# Designing a minibinder against a sigma-70 factor

The target is an RNA polymerase sigma-70 factor from Rhodospirillales. Its site is a helical surface where a hydrophobic patch lies beside charged and polar side chains. The binder is a 90-residue helical minibinder.

Target sequence: MQSGTPETDAALLRRIKAGDAAATALLVDQYLDRIVSYAFRMLSDRAEAEDVAQDTFIRLWRNLDKWRAEAPLIHWLHRVAYNLCIDRLRKKKPVSLEVTGEPADPFQNPAAALLGVELSEAVRAAIEELPDRQRAAIVFVHQEGMGNIETAAIMEISVEAVESLLSRGRRALRKSLAALRPELEGEI

Starting binder: DEVEALRELYARLAERIKKRKKKDDDDDDDEDIYSAFSTALLYYRIFLLRAGGKGGIREAFREAFREFVEQFEPLLSPRTRRLYEELLAQ

Structure prediction before any mutation:
């Protein structure tokens, strides 16, 4: 990410601290949609994802002096968003009622021409079924394109722990998707 | 002038909405509008945070936000209206 280096982020944040509104717009334009997208993949609720993104950026503004140009700003933003998502997911877990994992209605058969749409929705649904930390690792690596080292730093766990989460998450995804299309097994 | 800077940010958001409406797919319009209004709300909160809520600047920021909302009034879903109703009621 050439335009998202620690040096360019630091320069942008210095302009923001000096009251430069154009710098504010540049930073939001550069990062906001990525944070919303990440939060949506974690929470499956657009309104909550937007709230997480807002809270993430407000926290950045309250802590402008504390950020250090040791890694791209997107890593810091993802760490805050990740923690907010995990907190929300833990608070929303059902207390007593367990919804059965079996789909009640797998029979919405669009025309064959729309099969690609069903595969995208199936992948999204399978990711939503992952345990929270497995889901986070999968989304960071496979949807945000981060390496294992970056993901470990964001999640504040060891690289070995990330590898374990990914291994389990990929296995679960392969099982979920194998019922629909066995040939999808290798694409996760 | 911070109010004018905020209006410029809202103009950028409005242009993004208009460009996306050139697409044929109406199914995404509500999500695009909701997202743009959420961003507009973020800008309002950031500007207030930096200005500290001084004097009448809060009202000037609210007016800028209202002008942005009015551009898209026919497109607003109930969900999107709820995003900003508390802001405009204050």
């Amino acid at each position: 990410m050439q335009s998202g280096t620690p040096e360019t982020d630091a320069a942008l944040l210095r302009r923001i601290k000096a009251g430069d509104a154009a710098a504010t717009a540049l930073l939001v334009d550069q990062y906001l949609d990525r944070i919303v997208s990440y939060a949506f993949r974690m929470l499956s609720d657009r309104a909550e994802a937007e709230d997480v993104a807002q809270d993430t950026f407000i926290r950045l503004w309250r802590n402008l002096d504390k950020w250090r140009a040791e890694a791209p700003l997107i890593h810091w933003l993802h760490r805050v968003a990740y923690n907010l998502c995990i907190d929300r997911l833990r608070k929303k877990k059902p207390v007593s009622l367990e919804v059965t994992g079996e789909p009640a209605d797998p029979f919405q058969n669009p025309a064959a021409a729309l099969l690609g749409v069903e595969l995208s929705e199936a992948v999204r649904a399978a990711i939503e079924e992952l345990p929270d930390r497995q889901r986070a690792a999968i989304v960071f690596v496979h949807q945000e394109g981060m390496g294992n080292i970056e993901t470990a730093a964001i999640m504040e766990i060891s690289v070995e722990a990330v590898e374990s989460l990914l291994s389990r998450g990929r296995r679960a995804l392969r099982k979920s998707l194998a019922a629909l299309r066995p040939e999808l097994e290798g694409e996760i | 002038d911070e109010v004018e800077a905020l209006r410029e940010l809202y103009a950028r958001l409005a242009e993004r909405i208009k460009k996306r409406k050139k697409k044929d797919d109406d199914d995404d319009d509500d999500e695009d509008i909701y997202s743009a209004f959420s961003t507009a709300l973020l800008y309002y909160r950031i500007f207030l945070l930096r200005a500290g809520g001084k004097g009448g600047i809060r009202e000037a920021f609210r007016e800028a936000f209202r002008e942005f909302v009015e551009q898209f009034e026919p497109l607003l879903s109930p969900r999107t209206r709820r995003l900003y109703e508390e802001l405009l009621a204050q």

All structures and binding effects described here are predicted by computation, and none has been measured. Each design is compared with the parent sequence, meaning the best binder so far, and every change is made in the binder.

## The hydrophobic patch and its surroundings

The first design combines Ala5Tyr and Leu42Ser. Binder Ala5, on helix 1, only grazes target Ala21, while Leu42, on helix 2, nestles among target Val28, Gln54, Phe57 and Ile58. Predicted affinity decreases sharply, and the binder cannot be placed reliably. A small polar serine probably leaves the patch uncovered, though the bulky tyrosine may also contribute.

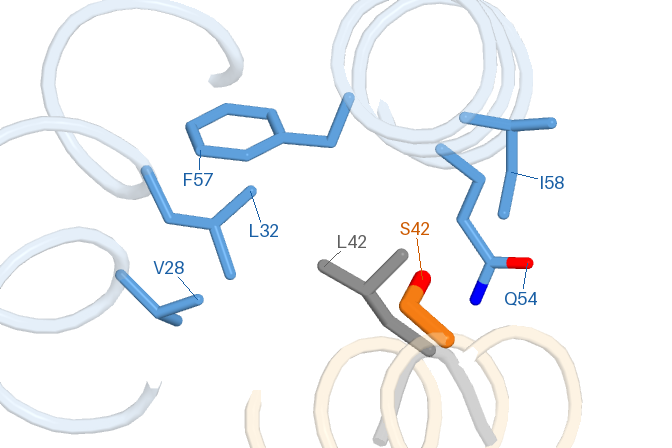
Leu42Ser, with the old side chain in gray, the new one in orange, and target Val28, Leu32, Gln54, Phe57 and Ile58 in blue. Only one of the repeated predictions is pictured each time, with dashes for its possible hydrogen bonds; a bond that most other predictions lack is treated as absent in the text.

Arg20Leu replaces a helix 1 arginine that makes no lasting contact with the target. The design performs on a par with the parent sequence in silico and is not kept. The leucine also stays clear of the target, which likely explains the indifference, although binder Tyr34 loses touch with target Ala47.

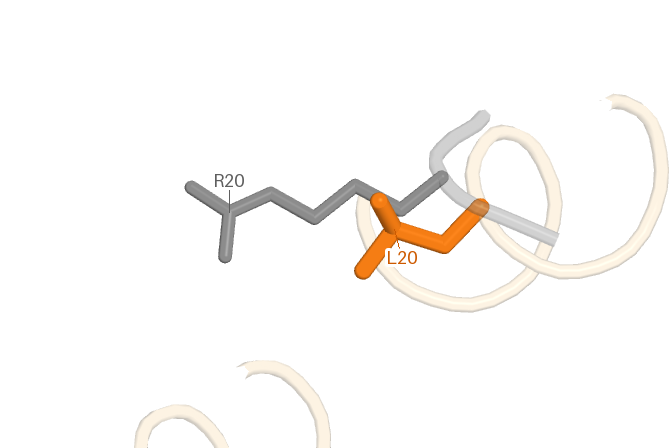
Arg20Leu, with no target residue near enough to draw.

Leu42Ala and Arg45Lys come together. Binder Leu42 covers the hydrophobic patch, and Arg45 forms a salt bridge with target Asp55, hydrogen-bonds to Gln54 and rests against Ile58. This design underperforms by a wide margin in silico, with no dependable bound arrangement. Alanine offers much less nonpolar surface, and lysine has fewer ways to hydrogen-bond than arginine, so either change could be responsible.

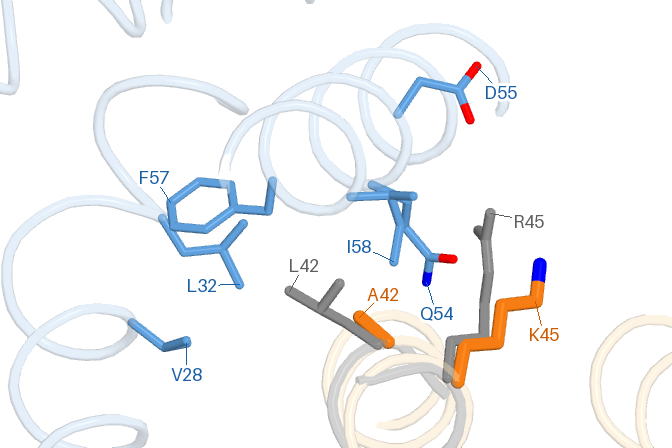
Leu42Ala and Arg45Lys beside target Val28, Leu32, Gln54, Asp55, Phe57 and Ile58.

Arg12Ala and Arg50Gly replace binder arginines that lightly brush target Ala25 and Ile16, respectively. The result is a large decrease in predicted affinity, and the binder's position becomes uncertain. Such faint contacts do not explain the loss. Glycine may destabilize helix 2, or the binder may miss the positive charge near an acidic site.

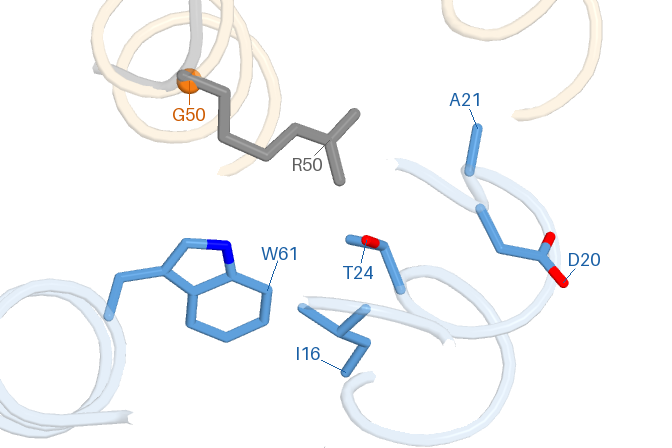
Arg50Gly near target Ile16, Asp20, Ala21, Thr24 and Trp61.

## The polar edge around target Glu50

The next design carries Glu31Gln and Ser38Ala. Binder Glu31 just reaches target Arg46, whereas Ser38 lies against target Glu50 and hydrogen-bonds to both Glu50 and Gln54. It underperforms the parent sequence in silico. Binder Gln31 gains a hydrogen bond to target Arg46, as does Ser35 to target Asp33, but Ala38 retains only a backbone hydrogen bond with target Gln54. Losing the serine hydroxyl plausibly outweighs the gains, although neither change is tested alone.

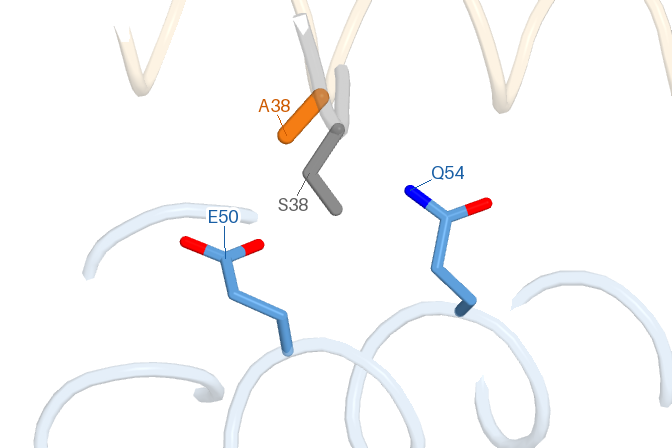
Ser38Ala next to target Glu50 and Gln54.

Tyr34Phe is paired with Arg50Glu. Binder Tyr34 leans on target Ala47 and Glu50, and Arg50 skims target Ile16. Predicted affinity is essentially unchanged, so the starting binder remains the parent sequence. Binder Phe34 keeps the ring's contacts and adds target Arg46, while the new glutamate touches and hydrogen-bonds to target Trp61. The tyrosine hydroxyl seems dispensable, unless the two changes offset each other.

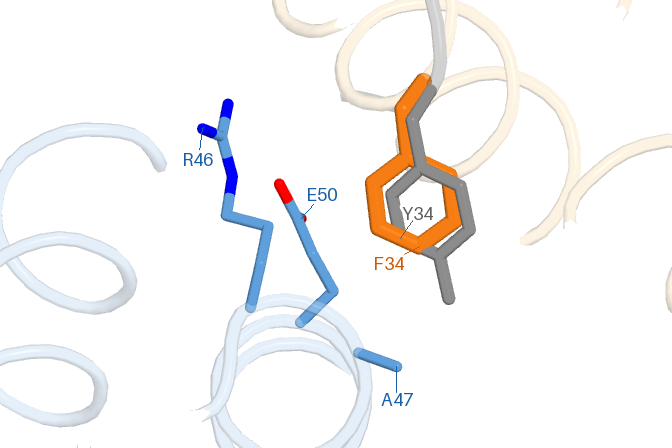
Tyr34Phe with target Arg46, Ala47 and Glu50.

## The target helix from Asp51 to Arg62

Leu49Val shortens a binder side chain that rests on target Arg62. Predicted affinity increases, and this design becomes the parent sequence. Binder Val49 contacts target Ile58 and Trp61 as well as Arg62, suggesting that the compact, branched side chain fits more closely here. The gain comes even though binder Tyr34 parts from target Ala47 and binder Leu42 from target Ile58.

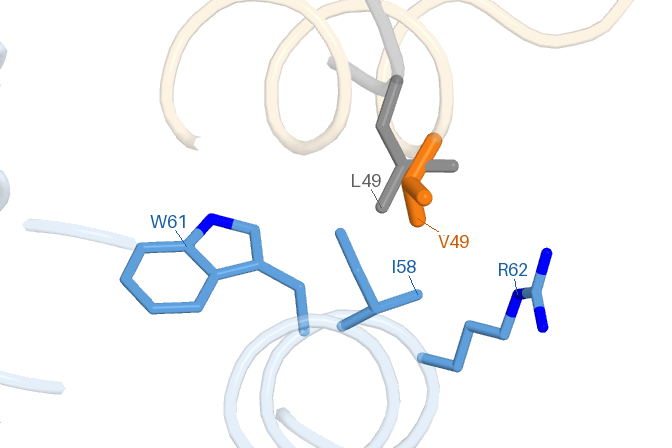
Leu49Val among target Ile58, Trp61 and Arg62.

Leu41Arg and Arg50Gln follow. Binder Leu41 lies against target Gln54, and in this parent sequence Arg50 touches target Trp61 and hydrogen-bonds to the backbone of target Ile16 and Lys17. The design outperforms in silico, and both changes are carried forward. Binder Arg41 forms a salt bridge with target Asp51 and adds a hydrogen bond to Gln54. Binder Gln50 stays against target Trp61 and now hydrogen-bonds to it instead of to the backbone. Pairing a positive charge with an acidic neighbour is a plausible benefit, but the credit cannot be divided between the changes.

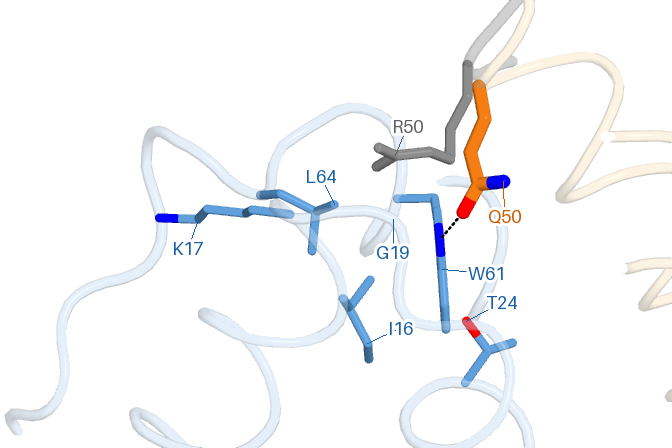
Arg50Gln with target Ile16, Lys17, Gly19, Thr24, Trp61 and Leu64.

## The surface around target Val28

Lys21Ala and Tyr43His alter a binder lysine with no persistent target partner and a tyrosine that covers target Thr24 and Val28. Predicted affinity decreases. Binder His43 keeps those contacts and adds target Ala25, and binder Arg79 engages target Ala47 and Asp51. However, binder Arg16 loses its salt bridge with target Asp29, and Arg41 its hydrogen bond to target Gln54. The added contacts apparently do not make up for what is lost.

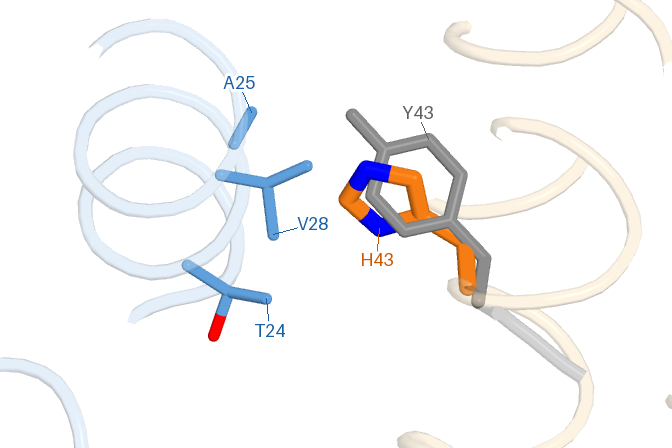
Tyr43His, in the design that includes Lys21Ala, beside target Thr24, Ala25 and Val28.

Tyr43His is then made alone, again replacing the ring over target Thr24 and Val28. This design also underperforms in silico, so the histidine is sufficient for a loss. It again reaches target Ala25, while hydrogen bonds disappear between binder Arg41 and target Gln54 and between binder Gln50 and target Trp61. The smaller, more polar ring probably suits this largely nonpolar surface less well and may shift helix 2.

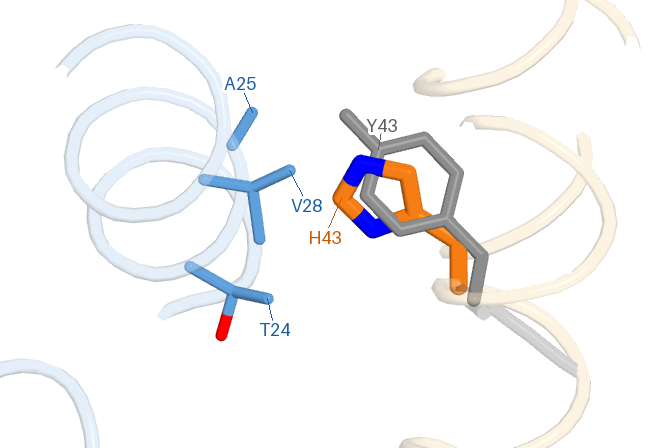
Tyr43His alone, with target Thr24, Ala25 and Val28.

## The middle of binder helix 2

Ser38Pro and Ile46Gln are combined. Binder Ser38 hydrogen-bonds to target Glu50 and Gln54, and Ile46 sits against target Thr24 and Trp61. Predicted affinity falls steeply, and no trustworthy complex emerges. Proline tends to break helices, and glutamine puts a polar amide into a hydrophobic contact, so both are plausible causes.

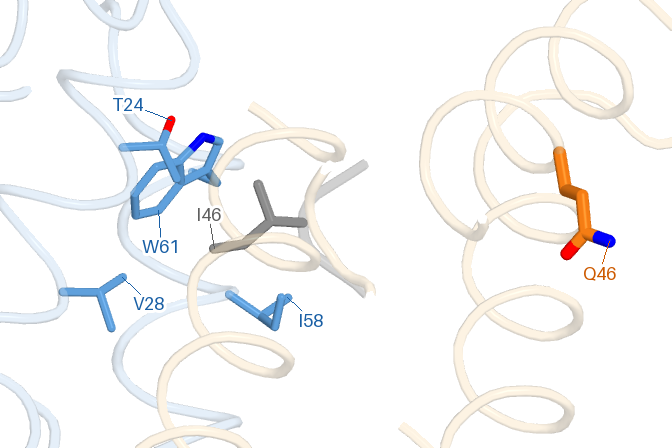
Ile46Gln near target Thr24, Val28, Ile58 and Trp61.

In the design with Ala5Leu and Leu42Lys, the old alanine grazes target Ala21, and the old leucine is surrounded by target Val28, Leu32, Gln54, Phe57 and Ile58. It underperforms severely in silico, leaving the binding mode unresolved. Burying a charge in the patch is likely costly. Serine, alanine and lysine at binder position 42 all accompany large losses, which points to a need for hydrophobic bulk, though each comes with a second change.

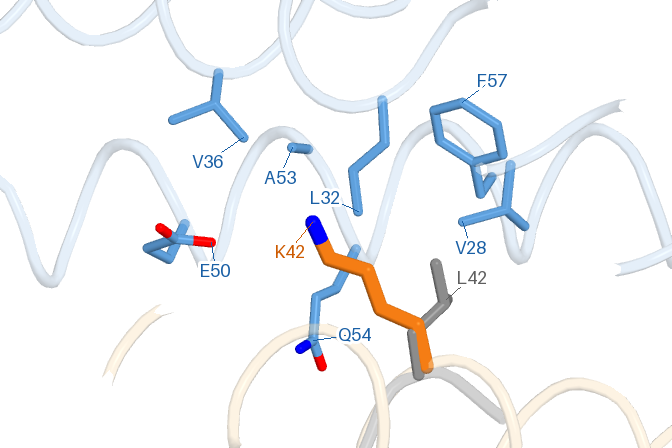
Leu42Lys among target Val28, Leu32, Val36, Glu50, Ala53, Gln54 and Phe57.

Ala5Gly and Ser38His change the same binder alanine near target Ala21 and the serine bonded to target Glu50 and Gln54. Predicted affinity increases, and both changes join the parent sequence. Binder Gly5 remains marginal, while His38 lies against target Glu50 and preserves the hydrogen bonding to Gln54. Binder Thr39 now meets target Leu32, and Tyr34 leaves target Glu50. Histidine offers both a broad ring and polar atoms, which alanine and proline lack. That may explain the gain, but a contribution from glycine cannot be excluded.

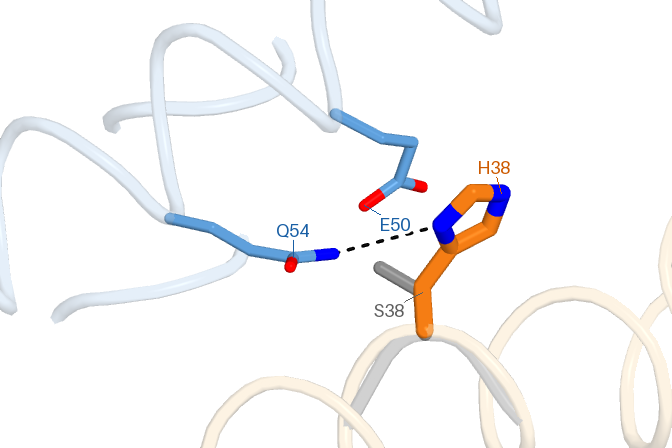
Ser38His beside target Glu50 and Gln54.

## Binder helix 1

Arg16Asp reverses the charge of a binder residue that forms a salt bridge with target Asp29. Predicted affinity holds about level, and the change is not retained. The aspartate finds no stable partner, so the bridge appears to contribute little, as is common for exposed ion pairs.

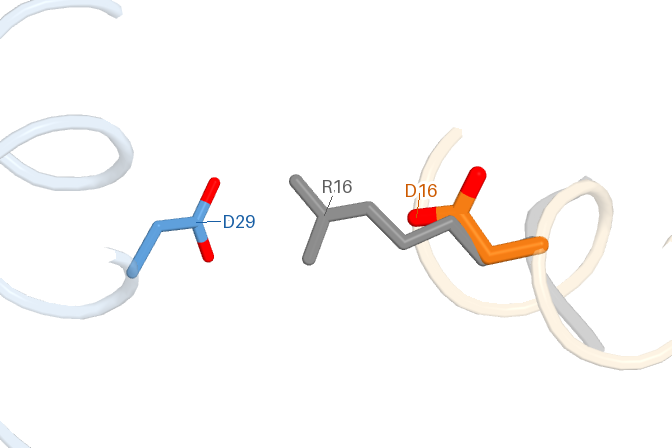
Arg16Asp opposite target Asp29.

Tyr10Phe removes the hydroxyl from a binder tyrosine that has no sustained contact with the target. The design greatly underperforms the parent sequence in silico. The phenylalanine does not engage the target either, and binder Ser35 loses its hydrogen bond to target Arg46. The contacts do not account for so large an effect, but the hydroxyl might support the binder's own fold.

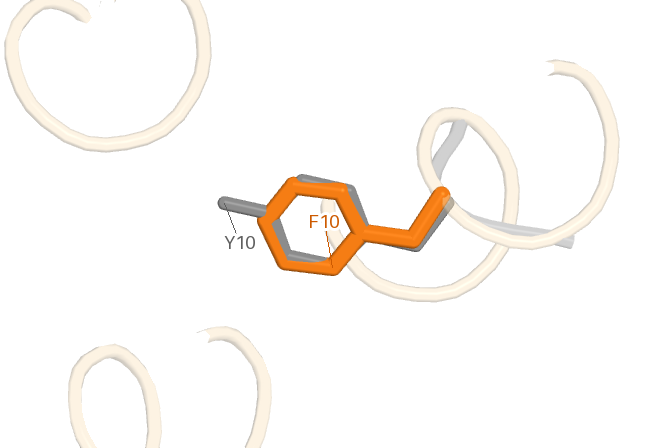
Tyr10Phe, with no target residue within drawing distance.

## The whole interface

The best design carries Ala5Gly, Ser38His, Leu41Arg, Leu49Val and Arg50Gln. It far outperforms the starting binder in silico, and its interface is modelled with confidence.

Final binder: DEVEGLRELYARLAERIKKRKKKDDDDDDDEDIYSAFHTARLYYRIFLVQAGGKGGIREAFREAFREFVEQFEPLLSPRTRRLYEELLAQ

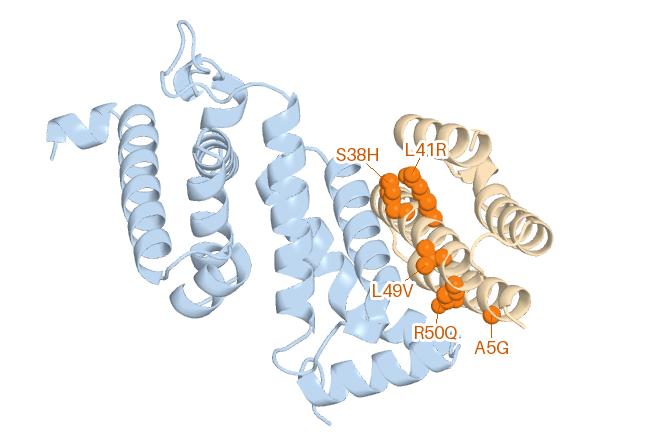
The final complex, with the target in pale blue, the binder in pale orange and side chains that differ from the start as orange spheres.

The predictions favor an interface carried by binder helix 2. At its hydrophobic centre, they prefer leucine at position 42 against target Val28, Leu32, Phe57 and Ile58, and tyrosine at 43 over target Thr24 and Val28. Isoleucine at 46 meets target Trp61, and a compact valine at 49 fits against target Ile58 and Arg62.

Around that centre, the favored binder has polar partners matched to the site: histidine at 38 for target Glu50 and Gln54, arginines at 41 and 45 for target Asp51 and Asp55, and glutamine at 50 for target Trp61. Binder positions 16 and 20 tolerate the changes tried.

The predictions argue against histidine at binder position 43 and against removing the hydroxyl of Tyr10. With less certainty, because the changes come in pairs, they also disfavor small or charged residues at 42, alanine or proline at 38, a polar residue at 46 and glycine at 50.